The target is a dinitrogenase iron-molybdenum cofactor biosynthesis domain-containing protein from Methanobacteriales: MKIAVATSDQVNTDHFGRAKGFAIYQWDGDELEFVEYLPTNINPEEKHQWQKGLSILGDCEVIIAAQVGMKAKYGIKKANLKLVEEEGTVEEVLERFIKHEKFMSNL

The starting binder is a nanobody (VHH): QVQLVESGGGLVQPGGSLRLSCAASGITGTILSMGWYRQAPGKQRELVARSVSPSITTYADSVKGRFTISRDNDKSTVYLQMNSLKPEDTAVYYCNIRILEPGARRPTDSWGQGTQVTVSS

Backbone model:
Amino acid sequence: MKIAVATSDQVNTDHFGRAKGFAIYQWDGDELEFVEYLPTNINPEEKHQWQKGLSILGDCEVIIAAQVGMKAKYGIKKANLKLVEEEGTVEEVLERFIKHEKFMSNL
Amino acid sequence: QVQLVESGGGLVQPGGSLRLSCAASGITGTILSMGWYRQAPGKQRELVARSVSPSITTYADSVKGRFTISRDNDKSTVYLQMNSLKPEDTAVYYCNIRILEPGARRPTDSWGQGTQVTVSS
């Protein structure tokens, strides 16, 4: 399972459409591994910047972001990706996500 | 430059316990994970325990329930508590830290010099 976390500083989650990039993690049900940071090349003077972020996440299954605009939520849903809207540090949001996933797998 | 110093290794009888420590200095990026690997004579280096965060940890099957990885609050030191030690745990134990440097896309690994653990009567 590939997980993308929207972040601009590698420490805190960020808004999906305004983040400078995504921290990509791989989770195999037991081990969580950082894969890479993918920059988005957003231009603040242009509209529809959330589409640039979504376009580089083609093999991800889960997106974690602090906030997501309504158009981006629709686009993520149409792409059949799981969205987790959650503020906090990258570490904190991953901890909560993995804990939830482990709990669900044990039911 | 990142420097890692392991300590706490030694000789112990089967069933005994040891606590390894790894002190990190010179960190200039984001810590992605900290962990312990080991290498026995004639074998490849293998993962023992790895921590992405205090609650996201991975253990080799051979050490689950016996070994515990932990980190201090400032993340500068990682520990490995080793209980119920067996002769098969005899190896050189290496500390590892994985860092994303500012502006980098890919992580960098740093390794300690290793500390010997010997489990023998």
């Amino acid at each position: 399972m590939k997980i993308a976390v929207a972040t601009s500083d590698q420490v805190n989650t960020d808004h999906f459409g305004r983040a400078k990039g995504f921290a990509i993690y791989q989770w195999d049900g037991d081990e969580l591994e950082f894969v890479e940071y993918l920059p988005t090349n957003i231009n603040p003077e242009e509209k529809h910047q959330w589409q640039k972020g979504l376009s580089i996440l083609g093999d991800c299954e889960v997106i974690i972001a602090a906030q997501v605009g309504m158009k981006a939520k629709y686009g993520i849903k149409k792409a059949n990706l799981k969205l987790v809207e959650e503020e906090g540090t990258v570490e904190e949001v991953l901890e909560r996500f993995i804990k939830h996933e482990k709990f669900m797998s044990n039911l | 430059q990142v420097q890692l110093v392991e300590s706490g290794g030694g000789l112990v009888q089967p069933g005994g316990s040891l606590r390894l420590s790894c002190a990190a200095s010179g960190i200039t990026g984001t810590i992605l994970s900290m962990g312990w690997y080991r290498q026995a004579p004639g074998k490849q280096r293998e993962l023992v325990a790895r921590s992405v965060s205090p609650s996201i940890t991975t253990y080799a099957d051979s050490v689950k329930g016996r070994f515990t990885i932990s980190r201090d609050n400032d993340k500068s030191t990682v520990y490995l508590q080793m209980n119920s030690l067996k002769p098969e745990d005899t190896a050189v134990y290496y500390c590892n830290i994985r860092i994303l440097e500012p502006g980098a896309r890919r992580p960098t690994d740093s390794w300690g010099q290793g500390t010997q653990v010997t489990v023998s009567s």

Residues are numbered sequentially along each chain, not by an antibody scheme. Every structure and binding outcome here comes from computation rather than measurement.

The site centres on the target's strand residues Leu32 to Pro39, flanked by loops carrying Gln10, Asp30 and Glu31 and a helix carrying Glu91, Leu94, Glu95 and Ile98. It is an acidic surface with hydrophobic patches. The nanobody's CDR2 loop covers target Leu32 and the helix, while CDR1 and CDR3 meet at target Phe34.

## Round 1: Positions 53, 54 and 107

The binder takes Ser53 to Ala and Pro54 to Gly in CDR2, and Pro107 to Ala in CDR3. Predicted affinity is higher, and all three are carried forward.

Ala53 gives up serine's hydrogen bond to target Glu95 and now touches target Leu94, which binder Ile56 leaves. Position 54 remains marginal, and Ala107 still rests against target Phe34. A methyl group may suit the helix's nonpolar patch, but no single substitution can be credited.

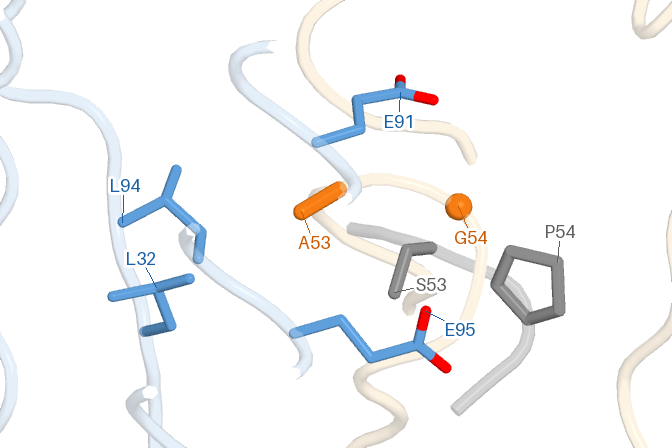
Ser53 to Ala and Pro54 to Gly, with old side chains gray, new ones orange, and target Leu32, Glu91, Leu94 and Glu95 blue. Dashes in these pictures mark polar contacts in a single prediction; the description keeps to bonds found in a majority of the models.

## Round 2: Positions 52, 55 and 56

With Val52 to Ile, Ser55 to Asn and Ile56 to Arg in CDR2, predicted binding is far weaker than for the best design so far, which stands.

The variant cannot be placed reliably on the target. Previously, binder Val52 and Ile56 covered target Leu32, and Ser55 hydrogen-bonded to target Glu95. Pushing a charge into the hydrophobic contact is one plausible cause.

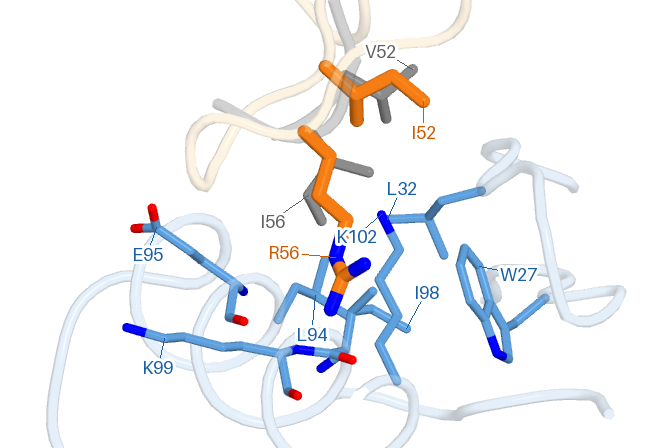
Ile56 to Arg and Val52 to Ile, overlaid on the earlier pose near target Leu32, Glu95 and Ile98.

## Round 3: Positions 32, 55 and 56

Leu32 to Val in CDR1, with Ser55 to Lys and Ile56 to Val in CDR2, is predicted to be harmless but brings no gain and is not kept.

The valines preserve nonpolar contacts, Val32 with target Phe34 and Val56 with target Leu32 and Ile98. Lys55 touches target Glu95 without serine's hydrogen bond. Elsewhere, binder Val52 reaches target Tyr25, and binder Arg98 trades its salt bridge with target Glu33 for a hydrogen bond to the Phe34 backbone. Smaller hydrophobic residues seem tolerable at 32 and 56.

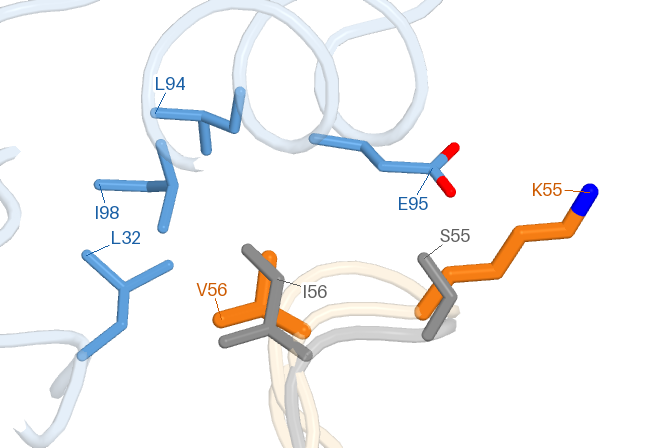
Ile56 to Val and Ser55 to Lys beside target Leu32, Leu94, Glu95 and Ile98.

## Round 4: Position 52

Val52 to Ser, alone in CDR2, is predicted to diminish binding and is dropped.

Valine lay against target Leu32, whereas serine hydrogen-bonds to that residue's backbone. The new bond apparently does not repay the lost nonpolar contact, perhaps because a hydroxyl must shed water to form it.

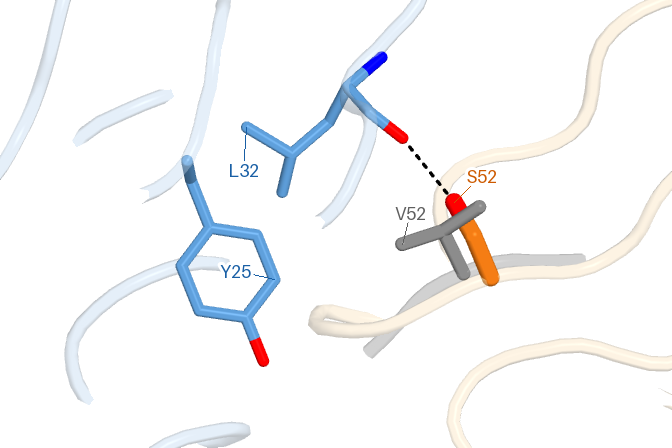
Val52 to Ser with target Tyr25 and Leu32.

## Round 5: Position 58

Thr58 to Ser in CDR2 leaves predicted affinity about the same, so threonine stays.

Both side chains sit against target Glu31, which suggests that threonine's extra methyl group contributes little.

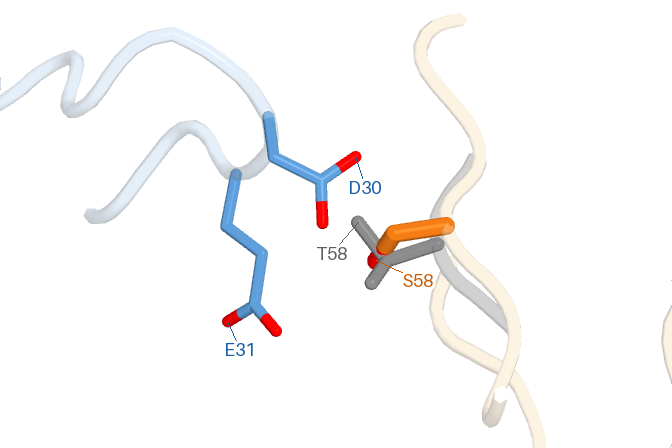
Thr58 to Ser next to target Asp30 and Glu31.

## Round 6: Positions 52, 53 and 56

Val52 to Met, Ala53 to Lys and Ile56 to Arg, all in CDR2, are together predicted to be very harmful and are discarded.

No dependable binding geometry emerges. The original residues fitted against target Leu32 and the helix, and all three replacements are longer. Adding positive charge near an acidic surface is evidently not enough, possibly because these positions offer little room.

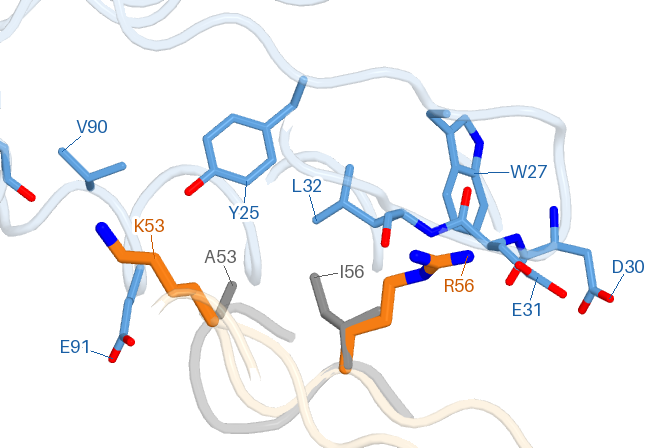
Ile56 to Arg and Ala53 to Lys, superimposed on the earlier pose near target Leu32, Val90 and Glu91.

## Round 7: Position 56

After Ile56 to Gln in CDR2, predicted affinity is far lower, and isoleucine is retained.

Isoleucine spanned target Leu32, Glu95 and Ile98, linking strand and helix. With glutamine, the complex is no longer modelled with confidence. This substitution stands alone and changes polarity more than size, so it argues that position 56 needs a hydrophobic side chain. That need could also explain rounds 2 and 6.

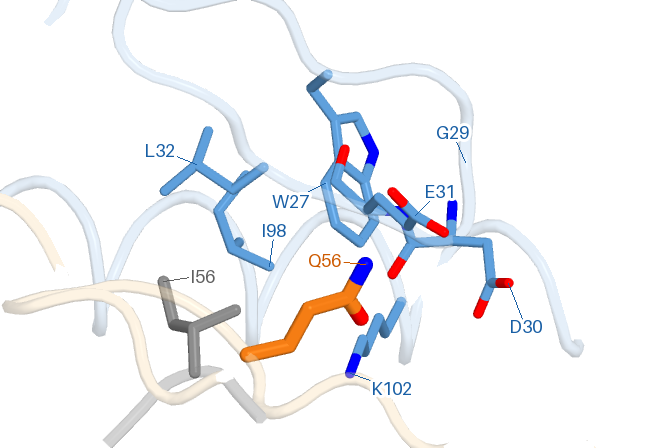
Ile56 to Gln, laid over the earlier pose near target Trp27, Leu32 and Ile98.

## Round 8: Positions 32, 100 and 105

Leu32 to Ile in CDR1 joins Leu100 to Pro and Arg105 to Asp in CDR3. Predicted binding is much weaker, and none is kept.

The variant's placement is uncertain. Binder Leu32 and Leu100 had shared target Phe34, while Arg105 formed a salt bridge with target Glu36, paired backbones with Tyr37 and leaned on Pro39. Aspartate may repel Glu36, and proline may distort the loop.

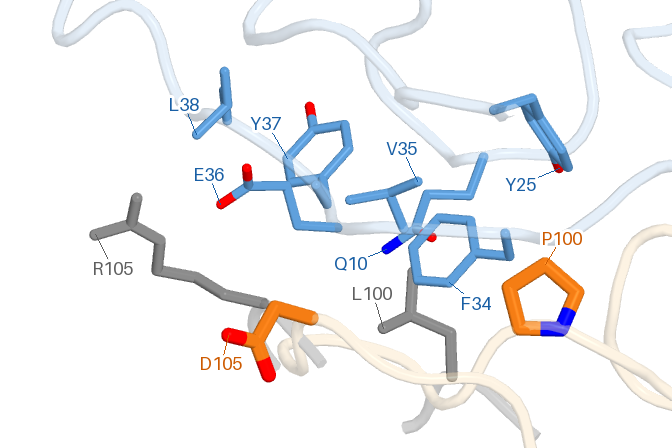
Arg105 to Asp and Leu100 to Pro with target Gln10, Phe34, Glu36 and Tyr37.

## Round 9: Positions 32, 100 and 106

Combining Leu32 to Gln in CDR1 with Leu100 to Arg and Arg106 to Lys in CDR3 is predicted to diminish binding sharply. The set is rejected.

With no trustworthy pose, only the old contacts offer clues. Lysine retains the charge that Arg106 offered target Glu36, so the likelier problem is replacing both leucines around target Phe34 with polar residues.

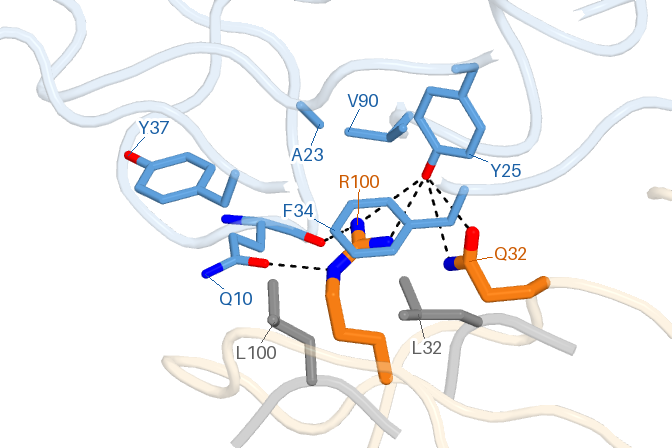
Binder Leu100 to Arg and Leu32 to Gln near target Gln10, Phe34 and Tyr37.

## Round 10: Position 98

Arg98 to Tyr in CDR3 is predicted to be harmful, so arginine remains.

The salt bridge with target Glu33 disappears, and tyrosine only grazes target Phe34. The cost could reflect a bulky ring that offers little in return, so it does not prove the bridge essential.

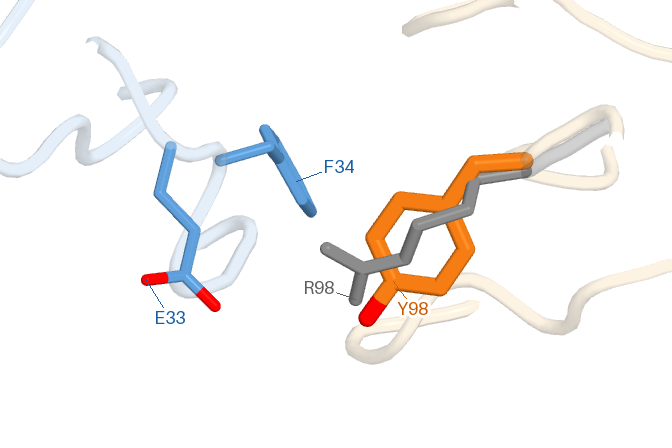
Arg98 to Tyr beside target Glu33 and Phe34.

## Round 11: Position 30

Thr30 to Val in CDR1 is predicted to boost binding and joins the best design so far.

Both residues lie against target Gln10, so the contacts do not explain the gain. Valine keeps threonine's branched shape but replaces its hydroxyl with a methyl, which may be easier to bury.

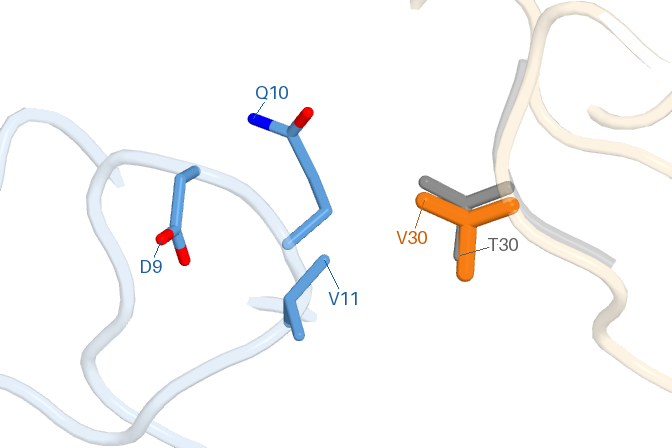
Thr30 to Val with target Asp9, Gln10 and Val11.

## Round 12: Positions 30, 52 and 55

Val30 to Arg in CDR1 comes with Val52 to Trp and Ser55 to Asn in CDR2. Predicted affinity is much lower, and the variant is set aside.

It finds no convincing position on the target. Large residues replace the compact valines that met target Gln10 and Leu32, so crowding is plausible. The hydrogen bond to target Glu95 may also suffer.

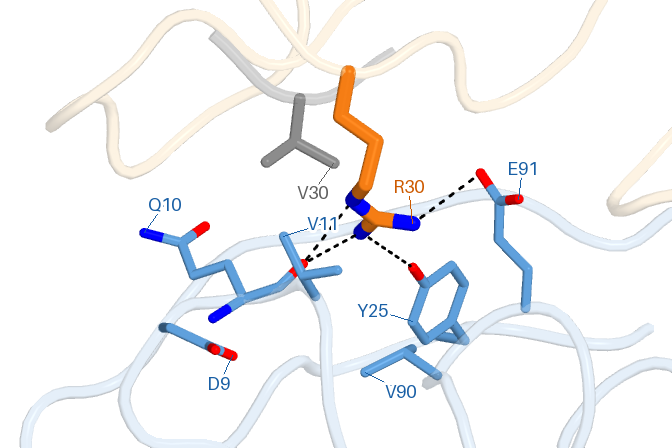
Val30 to Arg near target Asp9, Gln10, Val11 and Glu91.

## Round 13: Positions 56, 58 and 98

With Ile56 to Asp and Thr58 to His in CDR2, plus Arg98 to Asn in CDR3, predicted binding is far weaker. Nothing is carried forward.

The modelled complex is unreliable. Contacts with target Glu31 and Glu33 are at risk, but round 7 suggests that position 56 could suffice as the cause: aspartate removes hydrophobic cover from target Leu32 and Ile98 and brings negative charge near Glu95.

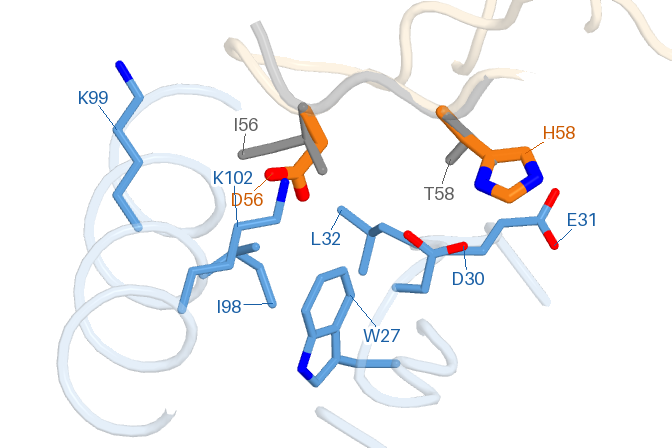
Ile56 to Asp and Thr58 to His, overlaid on the earlier pose near target Glu31, Leu32 and Ile98.

## Round 14: Positions 54, 58 and 98

Gly54 to Pro and Thr58 to Asn in CDR2, plus Arg98 to Glu in CDR3, are together predicted to be helpful. All three are kept.

The restored proline presses against target Glu91, and Asn58 adds a hydrogen bond to the target Asp30 backbone while still touching Glu31. Binder Ala53 now meets target Glu95, Ser55 gains a backbone hydrogen bond to it, and Ile56 regains target Leu94.

Glu98 has no stable partner, so the salt bridge to target Glu33 is gone, as is that between binder Arg50 and target Glu31. A better-seated CDR2 may outweigh both losses, though the three effects cannot be separated.

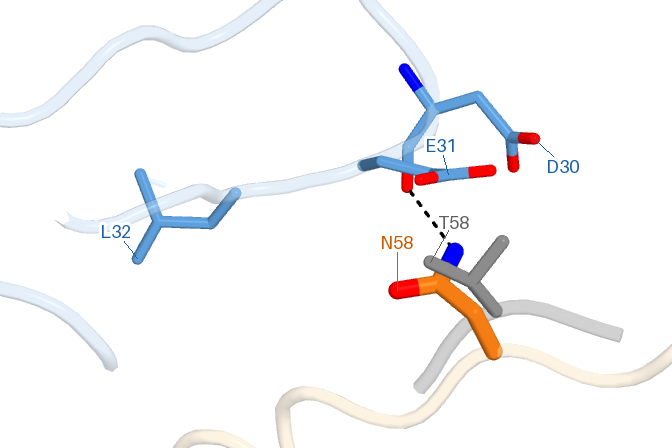
Thr58 to Asn beside target Asp30, Glu31 and Leu32.

## Round 15: Positions 52, 104 and 105

Val52 to Leu in CDR2, with Ala104 to Trp and Arg105 to Tyr in CDR3, is predicted to diminish binding greatly and is not adopted.

No clear binding mode remains. Tyrosine cannot reproduce arginine's salt bridge to target Glu36. Tryptophan adds bulk where alanine just brushed target Tyr37, and leucine may crowd target Leu32.

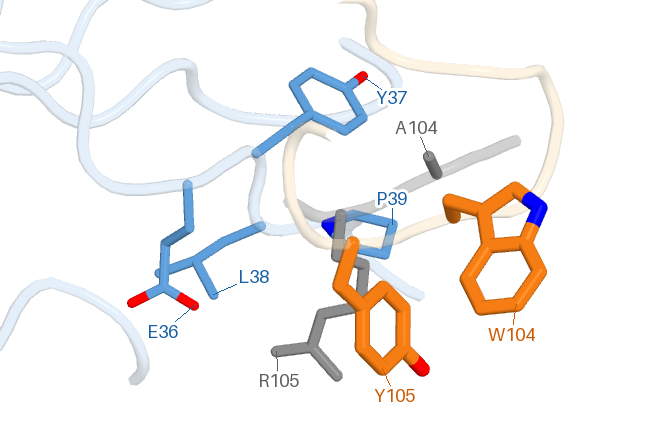
Arg105 to Tyr and Ala104 to Trp along target Glu36, Tyr37, Leu38 and Pro39.

## Round 16: Positions 30, 52 and 100

Val30 to Phe, Val52 to Ser and Leu100 to Glu alter one residue in each CDR. Predicted affinity is far lower, leaving the best design so far unchanged.

The binder's orientation is again doubtful. Ser52 was already unfavorable alone. Glutamate puts a charge where leucine met target Gln10 and Phe34, and phenylalanine may be too large beside Gln10.

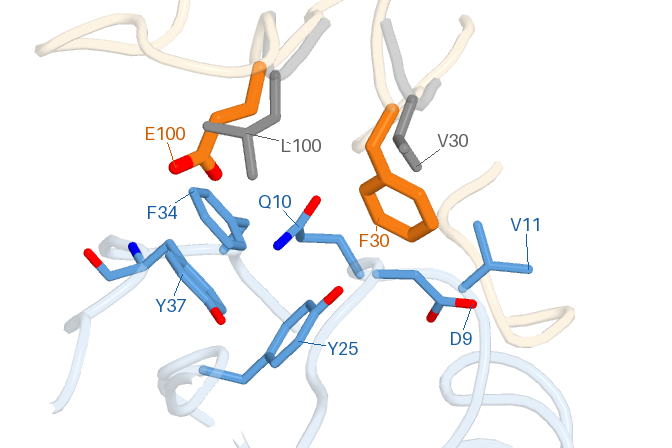
Leu100 to Glu and Val30 to Phe, superimposed on the earlier pose near target Gln10, Phe34 and Tyr37.

## The resulting design

The best design overall comes from round 14: QVQLVESGGGLVQPGGSLRLSCAASGITGVILSMGWYRQAPGKQRELVARSVAPSITNYADSVKGRFTISRDNDKSTVYLQMNSLKPEDTAVYYCNIEILEPGARRATDSWGQGTQVTVSS

It differs from the start by Thr30 to Val, Ser53 to Ala, Thr58 to Asn, Arg98 to Glu and Pro107 to Ala. Its predicted binding is far stronger, and its interface is modelled with confidence.

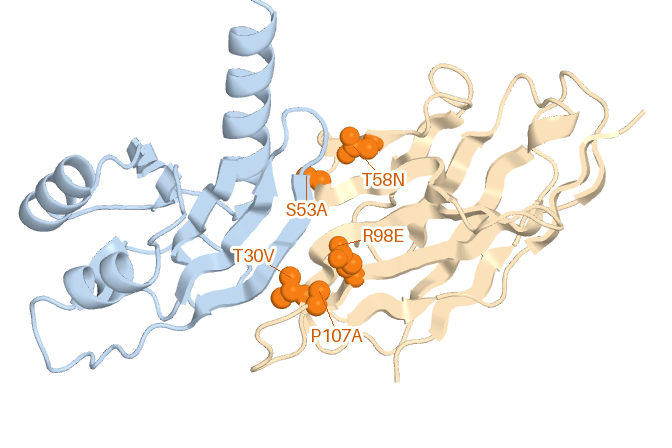
The final complex, with the target pale blue, the binder pale orange and side chains that differ from the start as orange spheres.

## What this target wants

The predictions favor modestly sized hydrophobic side chains over two patches. At target Leu32, the binder uses Val52 and Ile56, the latter also reaching the helix. Position 56 has the clearest evidence, and valine appears tolerable there. At target Phe34, the binder uses Leu32, Leu100 and Ala107, with Val30 nearby against target Gln10. Compact Ala53 and Pro54 suit the helix at target Glu91.

Polar contacts surround these patches in the favored model. Binder Ser55 hydrogen-bonds to target Glu95, while Arg50, Asn58 and Arg105 bond to the target backbone. Arg105 also pairs with target Glu36, and framework Arg71 and Lys75, never varied, pair with target Glu91.

The predictions disfavor polar residues at binder positions 52 and 56, and tyrosine at 98. Less certainly, because the substitutions came in groups, they disfavor extra bulk at 30, 52 and 53, charge or proline at 100, and losing Arg105. Although the target site is acidic, a close nonpolar fit appears to matter more than added positive charge.